Interviewer: What surface does this binder cover?

Designer: A patch of strands and loops on a bacterial Knr4/Smi1-like domain-containing protein, where hydrophobic side chains lie among serines and aspartates. Every structure and outcome here is a computed prediction, not a measurement.

Interviewer: The target sequence is: MREIFEKYRLPKAYIDFLHKNKNGISQALFNAKDCKNYDGGAFYDLWNEDMLLEETFSDGPNYQIPLNIIDEIVIDSHEPSFFDEQMVKNMFAIGLSDSGFLCFNPHDNSLCVLHSDGFLTTIAPSFEFFINNIKRQ

The starting minibinder, 63 residues long, is: MKRKGEKLTAREVIEEFAEAVERELEFIAYVKKKAPKMDQERVVREGLKNLKRVLKRLLARLQ

Does glycine in place of Lys37 make it a better binder?

Designer: No, it is predicted to be about the same, so the parent, our best design so far, stays. This binder loop residue hydrogen-bonds through its backbone to target Gln27, which glycine only grazes. New contacts with target Glu55 may offset the losses.

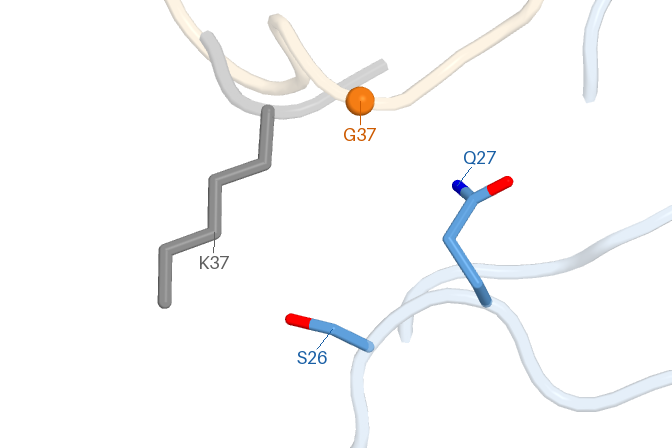
Glycine (orange) in place of binder Lys37 (gray), with target Ser26 and Gln27 in blue. These views use one predicted model apiece and draw its polar contacts as dashes; only those that persist from model to model count as bonds in the text.

Interviewer: Imagine aspartate in place of Arg53. How would affinity compare?

Designer: Predicted affinity is lower than the parent's. Arg53, on the binder's second helix, forms salt bridges with target Asp39 and Asp117 and rests against Phe119. Aspartate keeps no steady contact, and probably suits those acidic neighbours poorly.

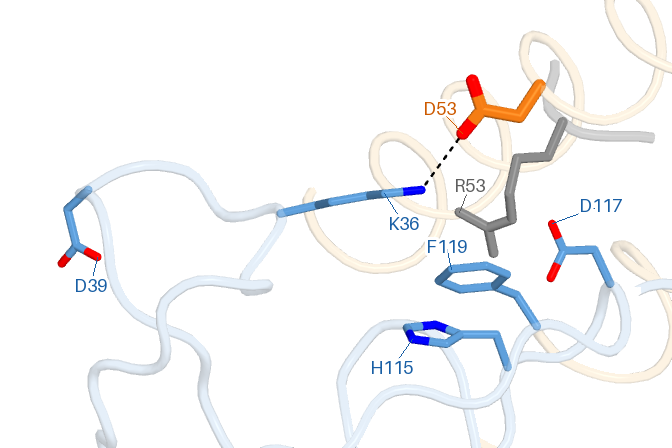
Aspartate in place of Arg53, with target Asp39, Asp117 and Phe119.

Interviewer: Is binding diminished with glutamate in place of Ala29?

Designer: No, predicted binding is enhanced, and this variant becomes the parent. Neither residue at this first-helix position touches the target steadily. Binder Lys34 gains contact with target Trp47 while binder Phe27 loses target Ile69, which leaves the gain without a clear explanation.

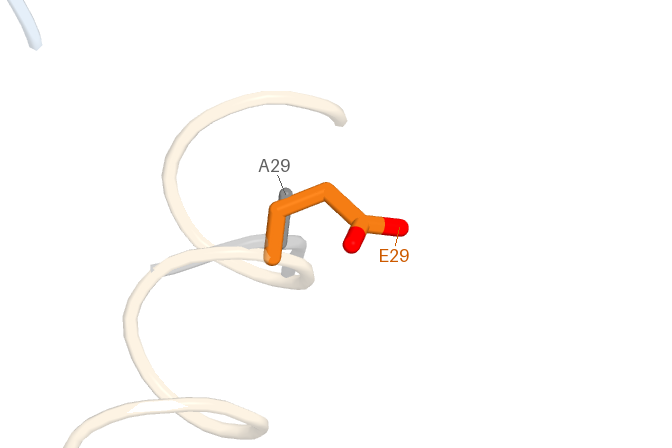
Glutamate in place of Ala29, with no target residue near enough to draw.

Interviewer: Does tyrosine in place of Glu24 compromise binding?

Designer: Yes, severely, in the prediction. Glu24, on the first helix, hydrogen-bonds to target Ser116, whereas tyrosine finds no steady partner. Binder Lys34 also loses its hold on target Trp47. The bulky ring may fit this polar spot badly.

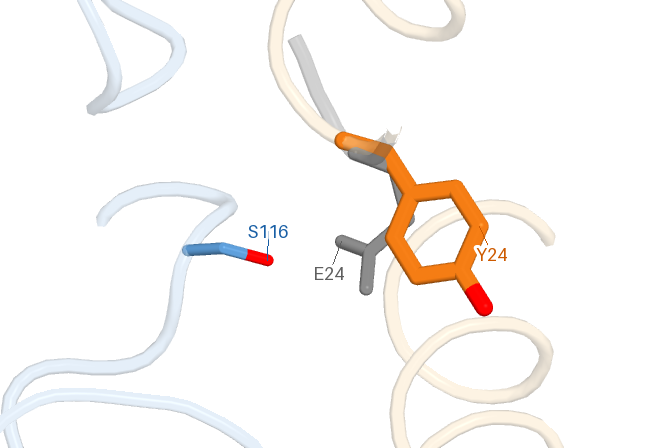
Tyrosine in place of Glu24, with target Ser116.

Interviewer: Does glutamate in place of Lys34 improve recognition of the target?

Designer: No, modelled recognition worsens greatly. From the first helix, Lys34 lies against target Trp47 and Met51, hydrogen-bonds to Thr56 and Asn62, and pairs with Glu54. The variant cannot be placed reliably, so repulsion from that target glutamate is only a plausible cause.

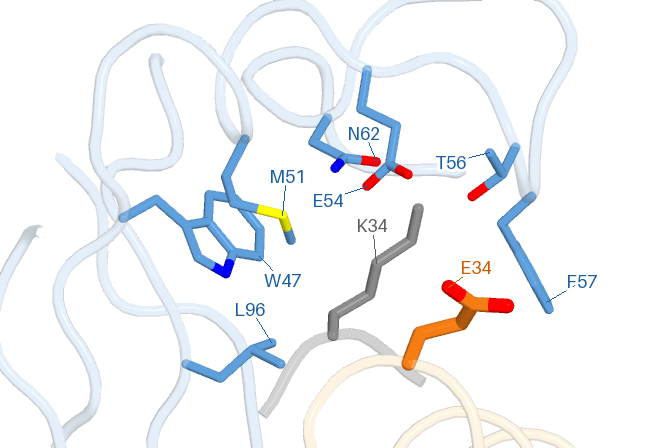
Glutamate in place of Lys34, laid onto the parent's pose, with target Trp47, Glu54 and Asn62.

Interviewer: What would you expect threonine in place of Arg42 to do to binding?

Designer: Probably weaken it a great deal. Arg42, on the second helix, forms a salt bridge with target Asp98, hydrogen-bonds to Gln27 and touches Phe43. Threonine merely touches Asp98, and binder Glu46 now sits near that like charge, suggesting that arginine also buffers the two acids.

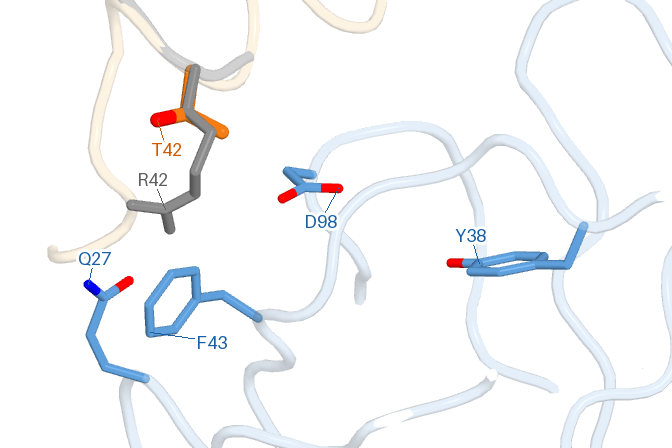
Threonine in place of Arg42, with target Gln27, Phe43 and Asp98.

Interviewer: Does isoleucine in place of Tyr30 make a better binder?

Designer: Yes, it is predicted to, and it joins Glu29 in the parent. On the first helix, tyrosine contacts target Trp47, Phe57, Pro66, Ile69, Leu96 and Phe101. Isoleucine keeps only Phe57, Leu96 and Phe101, and binder Lys34 loses its salt bridge. A compact hydrophobic side chain may fit more comfortably, though the contacts alone don't explain the gain.

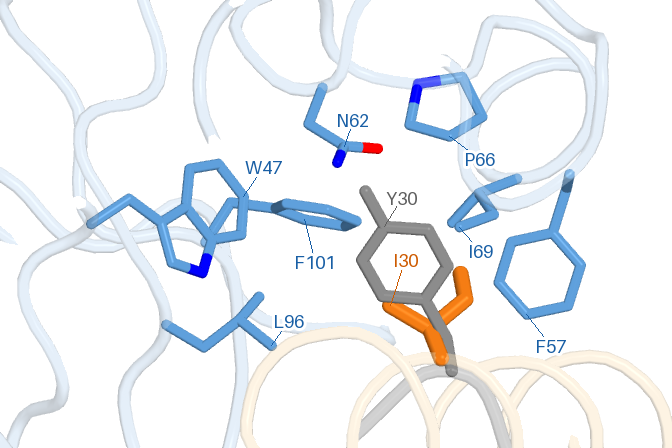
Isoleucine in place of Tyr30, with target Phe57, Leu96 and Phe101.

Interviewer: Suppose the only change to that parent is glutamine in place of Glu24. How does affinity compare?

Designer: Computed affinity is higher, so glutamine is carried forward too. Both residues hydrogen-bond to target Ser116. My inference is that the amide preserves this bond, which tyrosine loses, while removing a negative charge near target Asp117.

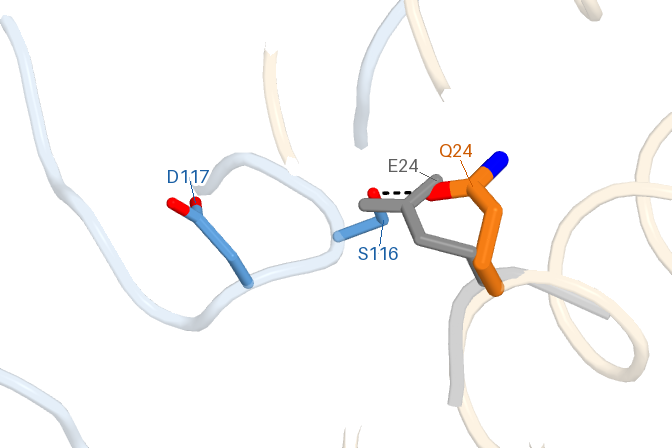
Glutamine in place of Glu24, with target Ser116 and Asp117.

Interviewer: Is binding diminished with tyrosine in place of Arg42?

Designer: Yes, predicted binding is greatly diminished. Tyrosine still lies against target Phe43 and Asp98, but loses Tyr38 and the salt bridge. Binder Glu46 again sits close to target Asp98, so bulk apparently cannot substitute for positive charge.

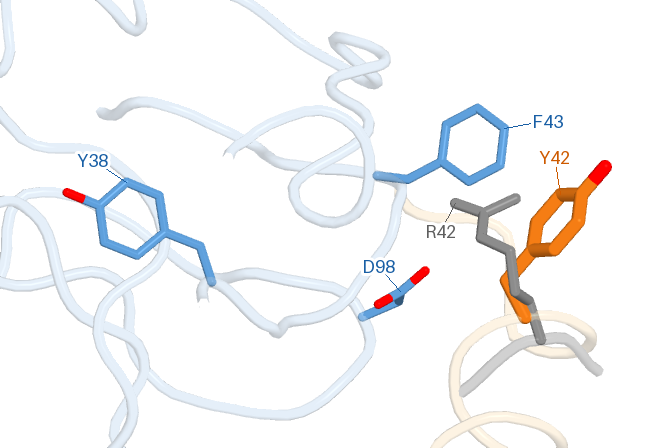
Tyrosine in place of Arg42, with target Tyr38, Phe43 and Asp98.

Interviewer: Does tryptophan in place of Val31 compromise binding relative to the parent?

Designer: Yes, as modelled, it does. Valine, on the first helix, touches only target Leu96. Tryptophan adds target Phe57, Gly100 and Phe101, plus a hydrogen bond to the Ser97 backbone. But the binder shifts, and its Phe27 and Ile30 both lose target Phe101. The large ring seems to gain contacts at its neighbours' expense.

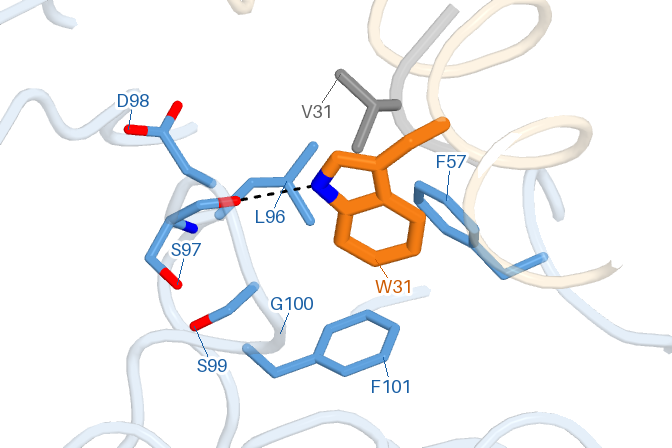
Tryptophan in place of Val31, with target Phe57, Leu96, Ser97 and Phe101.

Interviewer: Does leucine in place of Arg42 confer better recognition?

Designer: No, predicted recognition worsens. Leucine keeps only target Phe43, and binder Glu46 is once more near target Asp98. The setback is smaller than with threonine or tyrosine, perhaps because binder Met38 gains contact with target Phe43, but all three lack the salt bridge.

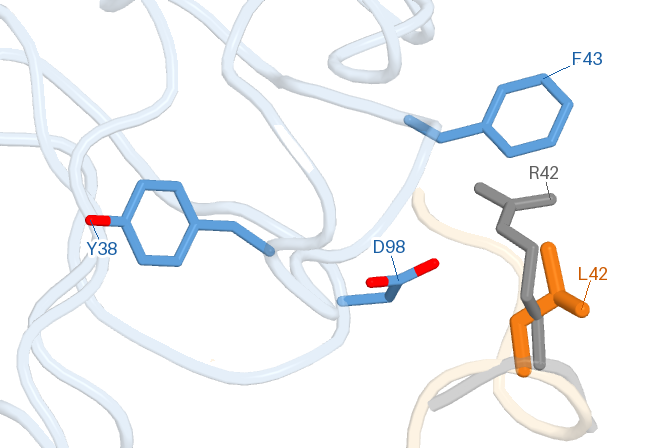
Leucine in place of Arg42, with target Tyr38, Phe43 and Asp98.

Interviewer: What should asparagine in place of Lys34 do to binding, if anything?

Designer: I expect it to weaken binding sharply. Asparagine touches target Met51 and Phe57 and hydrogen-bonds to Thr56, but gives up lysine's hydrogen bonds and packing with Trp47 and Asn62. It is probably too short to span this site.

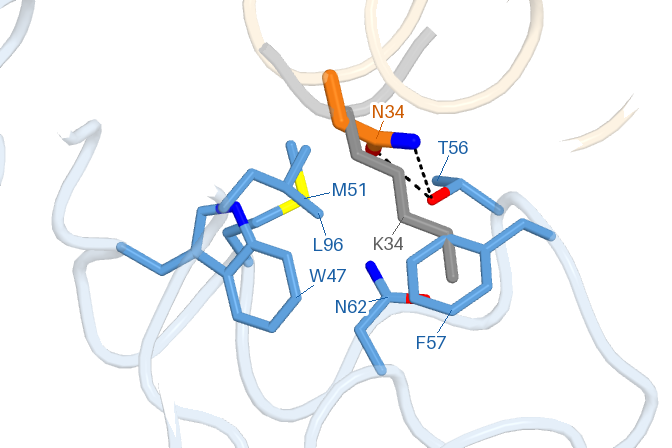
Asparagine in place of Lys34, with target Trp47, Met51, Thr56 and Asn62.

Interviewer: Is the binder better with tyrosine in place of Arg53?

Designer: No, it is predicted to be far worse. The salt bridge to target Asp117 and the contact with Phe119 disappear, and tyrosine forms nothing steady instead. Binder Asn50 also loses its hydrogen bond to the target's Ser99 backbone, suggesting that the disturbance spreads along the second helix.

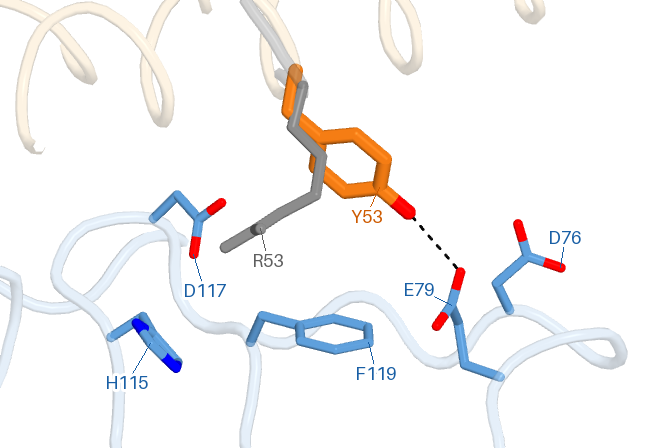
Tyrosine in place of Arg53, with target Asp117 and Phe119.

Interviewer: Picture lysine in place of Arg53. How would affinity compare?

Designer: Modelled affinity is lower than the parent's. Lysine keeps the charge but only brushes target Asp117, and the bond from binder Asn50 to target Ser99 is again lost. Arginine's longer reach and flat guanidinium group probably matter as well as its charge.

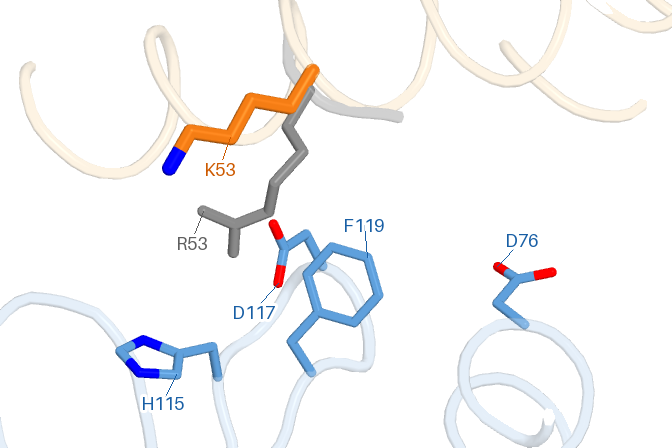
Lysine in place of Arg53, with target Asp117 and Phe119.

Interviewer: Is binding diminished in the variant with aspartate in place of Met38?

Designer: Yes, drastically, by prediction. Met38 reaches from the binder's loop to target Asp45, Leu96, Ser97 and Asp98. No dependable arrangement emerges for the variant, but swapping a flexible nonpolar chain for an acid between two aspartates would plausibly cost packing and add repulsion.

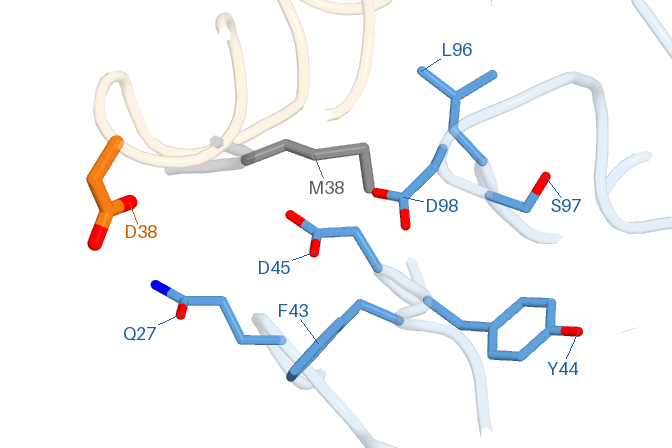
Aspartate in place of Met38, laid onto the parent's pose, with target Asp45, Leu96 and Asp98.

Interviewer: Does arginine in place of Lys34 compromise binding?

Designer: Yes, it is predicted to. Arginine retains most of lysine's contacts, including the bonds to target Trp47 and Asn62, but loses Met51. Binder Ala35 also loses target Leu96, and binder Arg57 loses target Val74. The site may prefer lysine's slimmer tip.

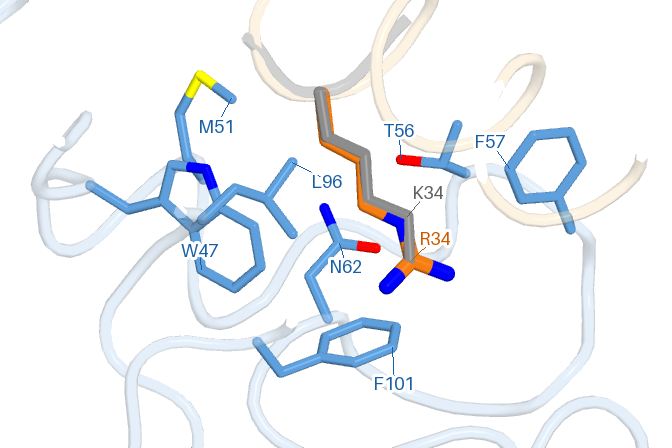
Arginine in place of Lys34, with target Trp47, Met51 and Asn62.

Interviewer: Does histidine in place of Glu46 improve recognition?

Designer: No, computed recognition is essentially unaffected, and the parent keeps glutamate. On the second helix, both residues touch target Asp98 and Ser99. Histidine trades a hydrogen bond to target Asn37 for one to the Asp39 backbone and adds contact with Gly40 and Gly41, apparently an even exchange.

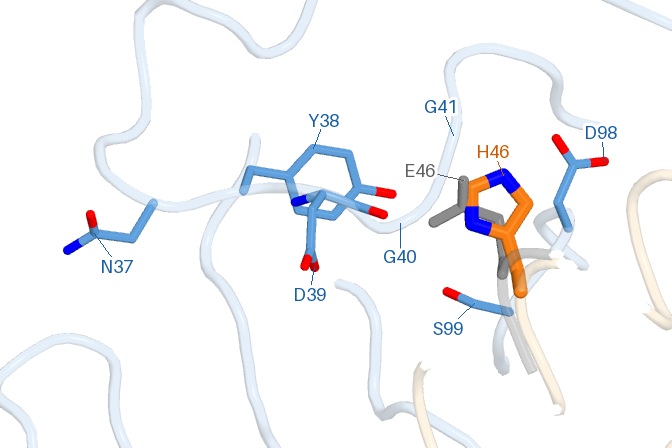
Histidine in place of Glu46, with target Asn37, Asp39, Asp98 and Ser99.

Interviewer: What effect on binding would you expect from histidine in place of Lys37?

Designer: I would expect weaker binding. Both residues lie against target Ser26 and use their backbone to hydrogen-bond to target Gln27, so the contacts don't explain the drop. Lost charge alone is an unlikely reason, since glycine is tolerated here in the starting design.

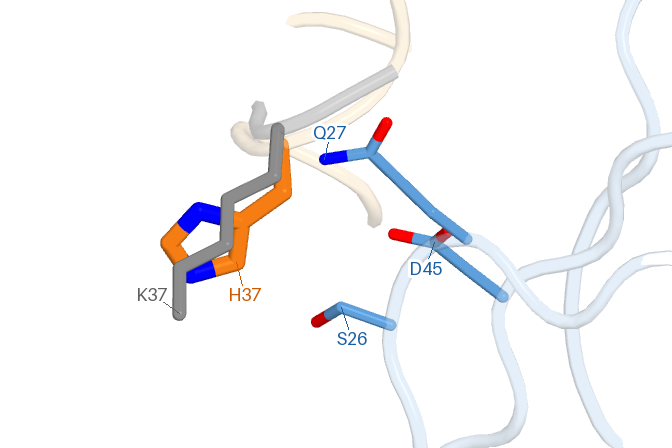
Histidine in place of Lys37, with target Ser26, Gln27 and Asp45.

Interviewer: Does glutamine in place of Phe27 make a better binder?

Designer: No, the prediction is a much worse one. From the first helix, Phe27 covers target Ser99, Gly100, Phe101 and Ser116. The variant's position on the target is uncertain, but a flexible polar amide is probably a poor substitute for a broad hydrophobic ring.

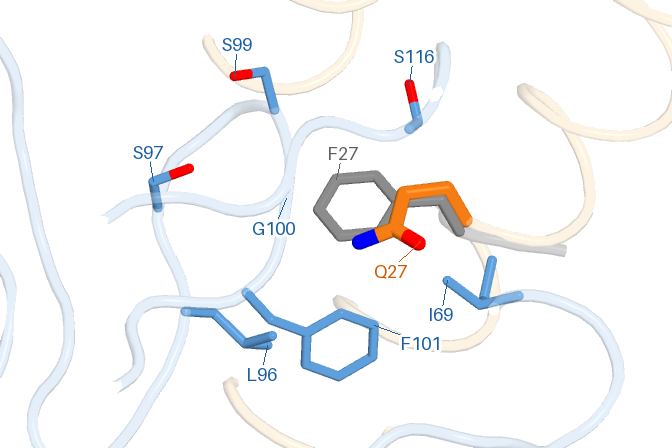
Glutamine in place of Phe27, with target Ser99, Gly100, Phe101 and Ser116.

Interviewer: Which design is best overall?

Designer: The one with glutamine in place of Glu24, glutamate in place of Ala29 and isoleucine in place of Tyr30. It is predicted to bind far better than the start, with a confidently modelled interface.

Its sequence is: MKRKGEKLTAREVIEEFAEAVERQLEFIEIVKKKAPKMDQERVVREGLKNLKRVLKRLLARLQ

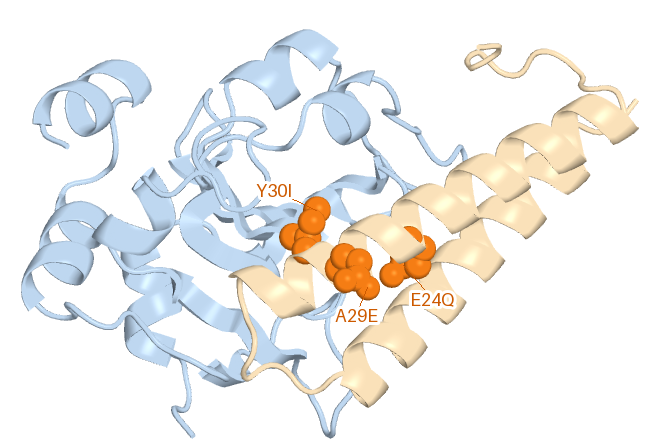
The final complex, with the target pale blue, the binder pale orange, and binder Gln24, Glu29 and Ile30 as orange spheres.

Interviewer: So what does this target want from a binder?

Designer: The predictions favor hydrophobic side chains of the right size over the patch around target Leu96 and Phe101: binder Phe27, compact Ile30 and Val31, and flexible Met38. Around them, they favor binder Lys34 reaching target Trp47 and Asn62, and binder Arg42 and Arg53 pairing with target Asp98 and Asp117 respectively. A neutral amide at binder position 24 suits target Ser116. Binder Glu29 helps for unclear reasons, while position 46 accepts glutamate or histidine.

They argue against acids at binder positions 34, 38 and 53, uncharged residues at 42, an amide at 27 or 34, histidine at 37, and large rings at 24, 31 or 53. Even exchanging lysine and arginine at 34 or 53 lowers predicted binding, so shape appears to count alongside charge.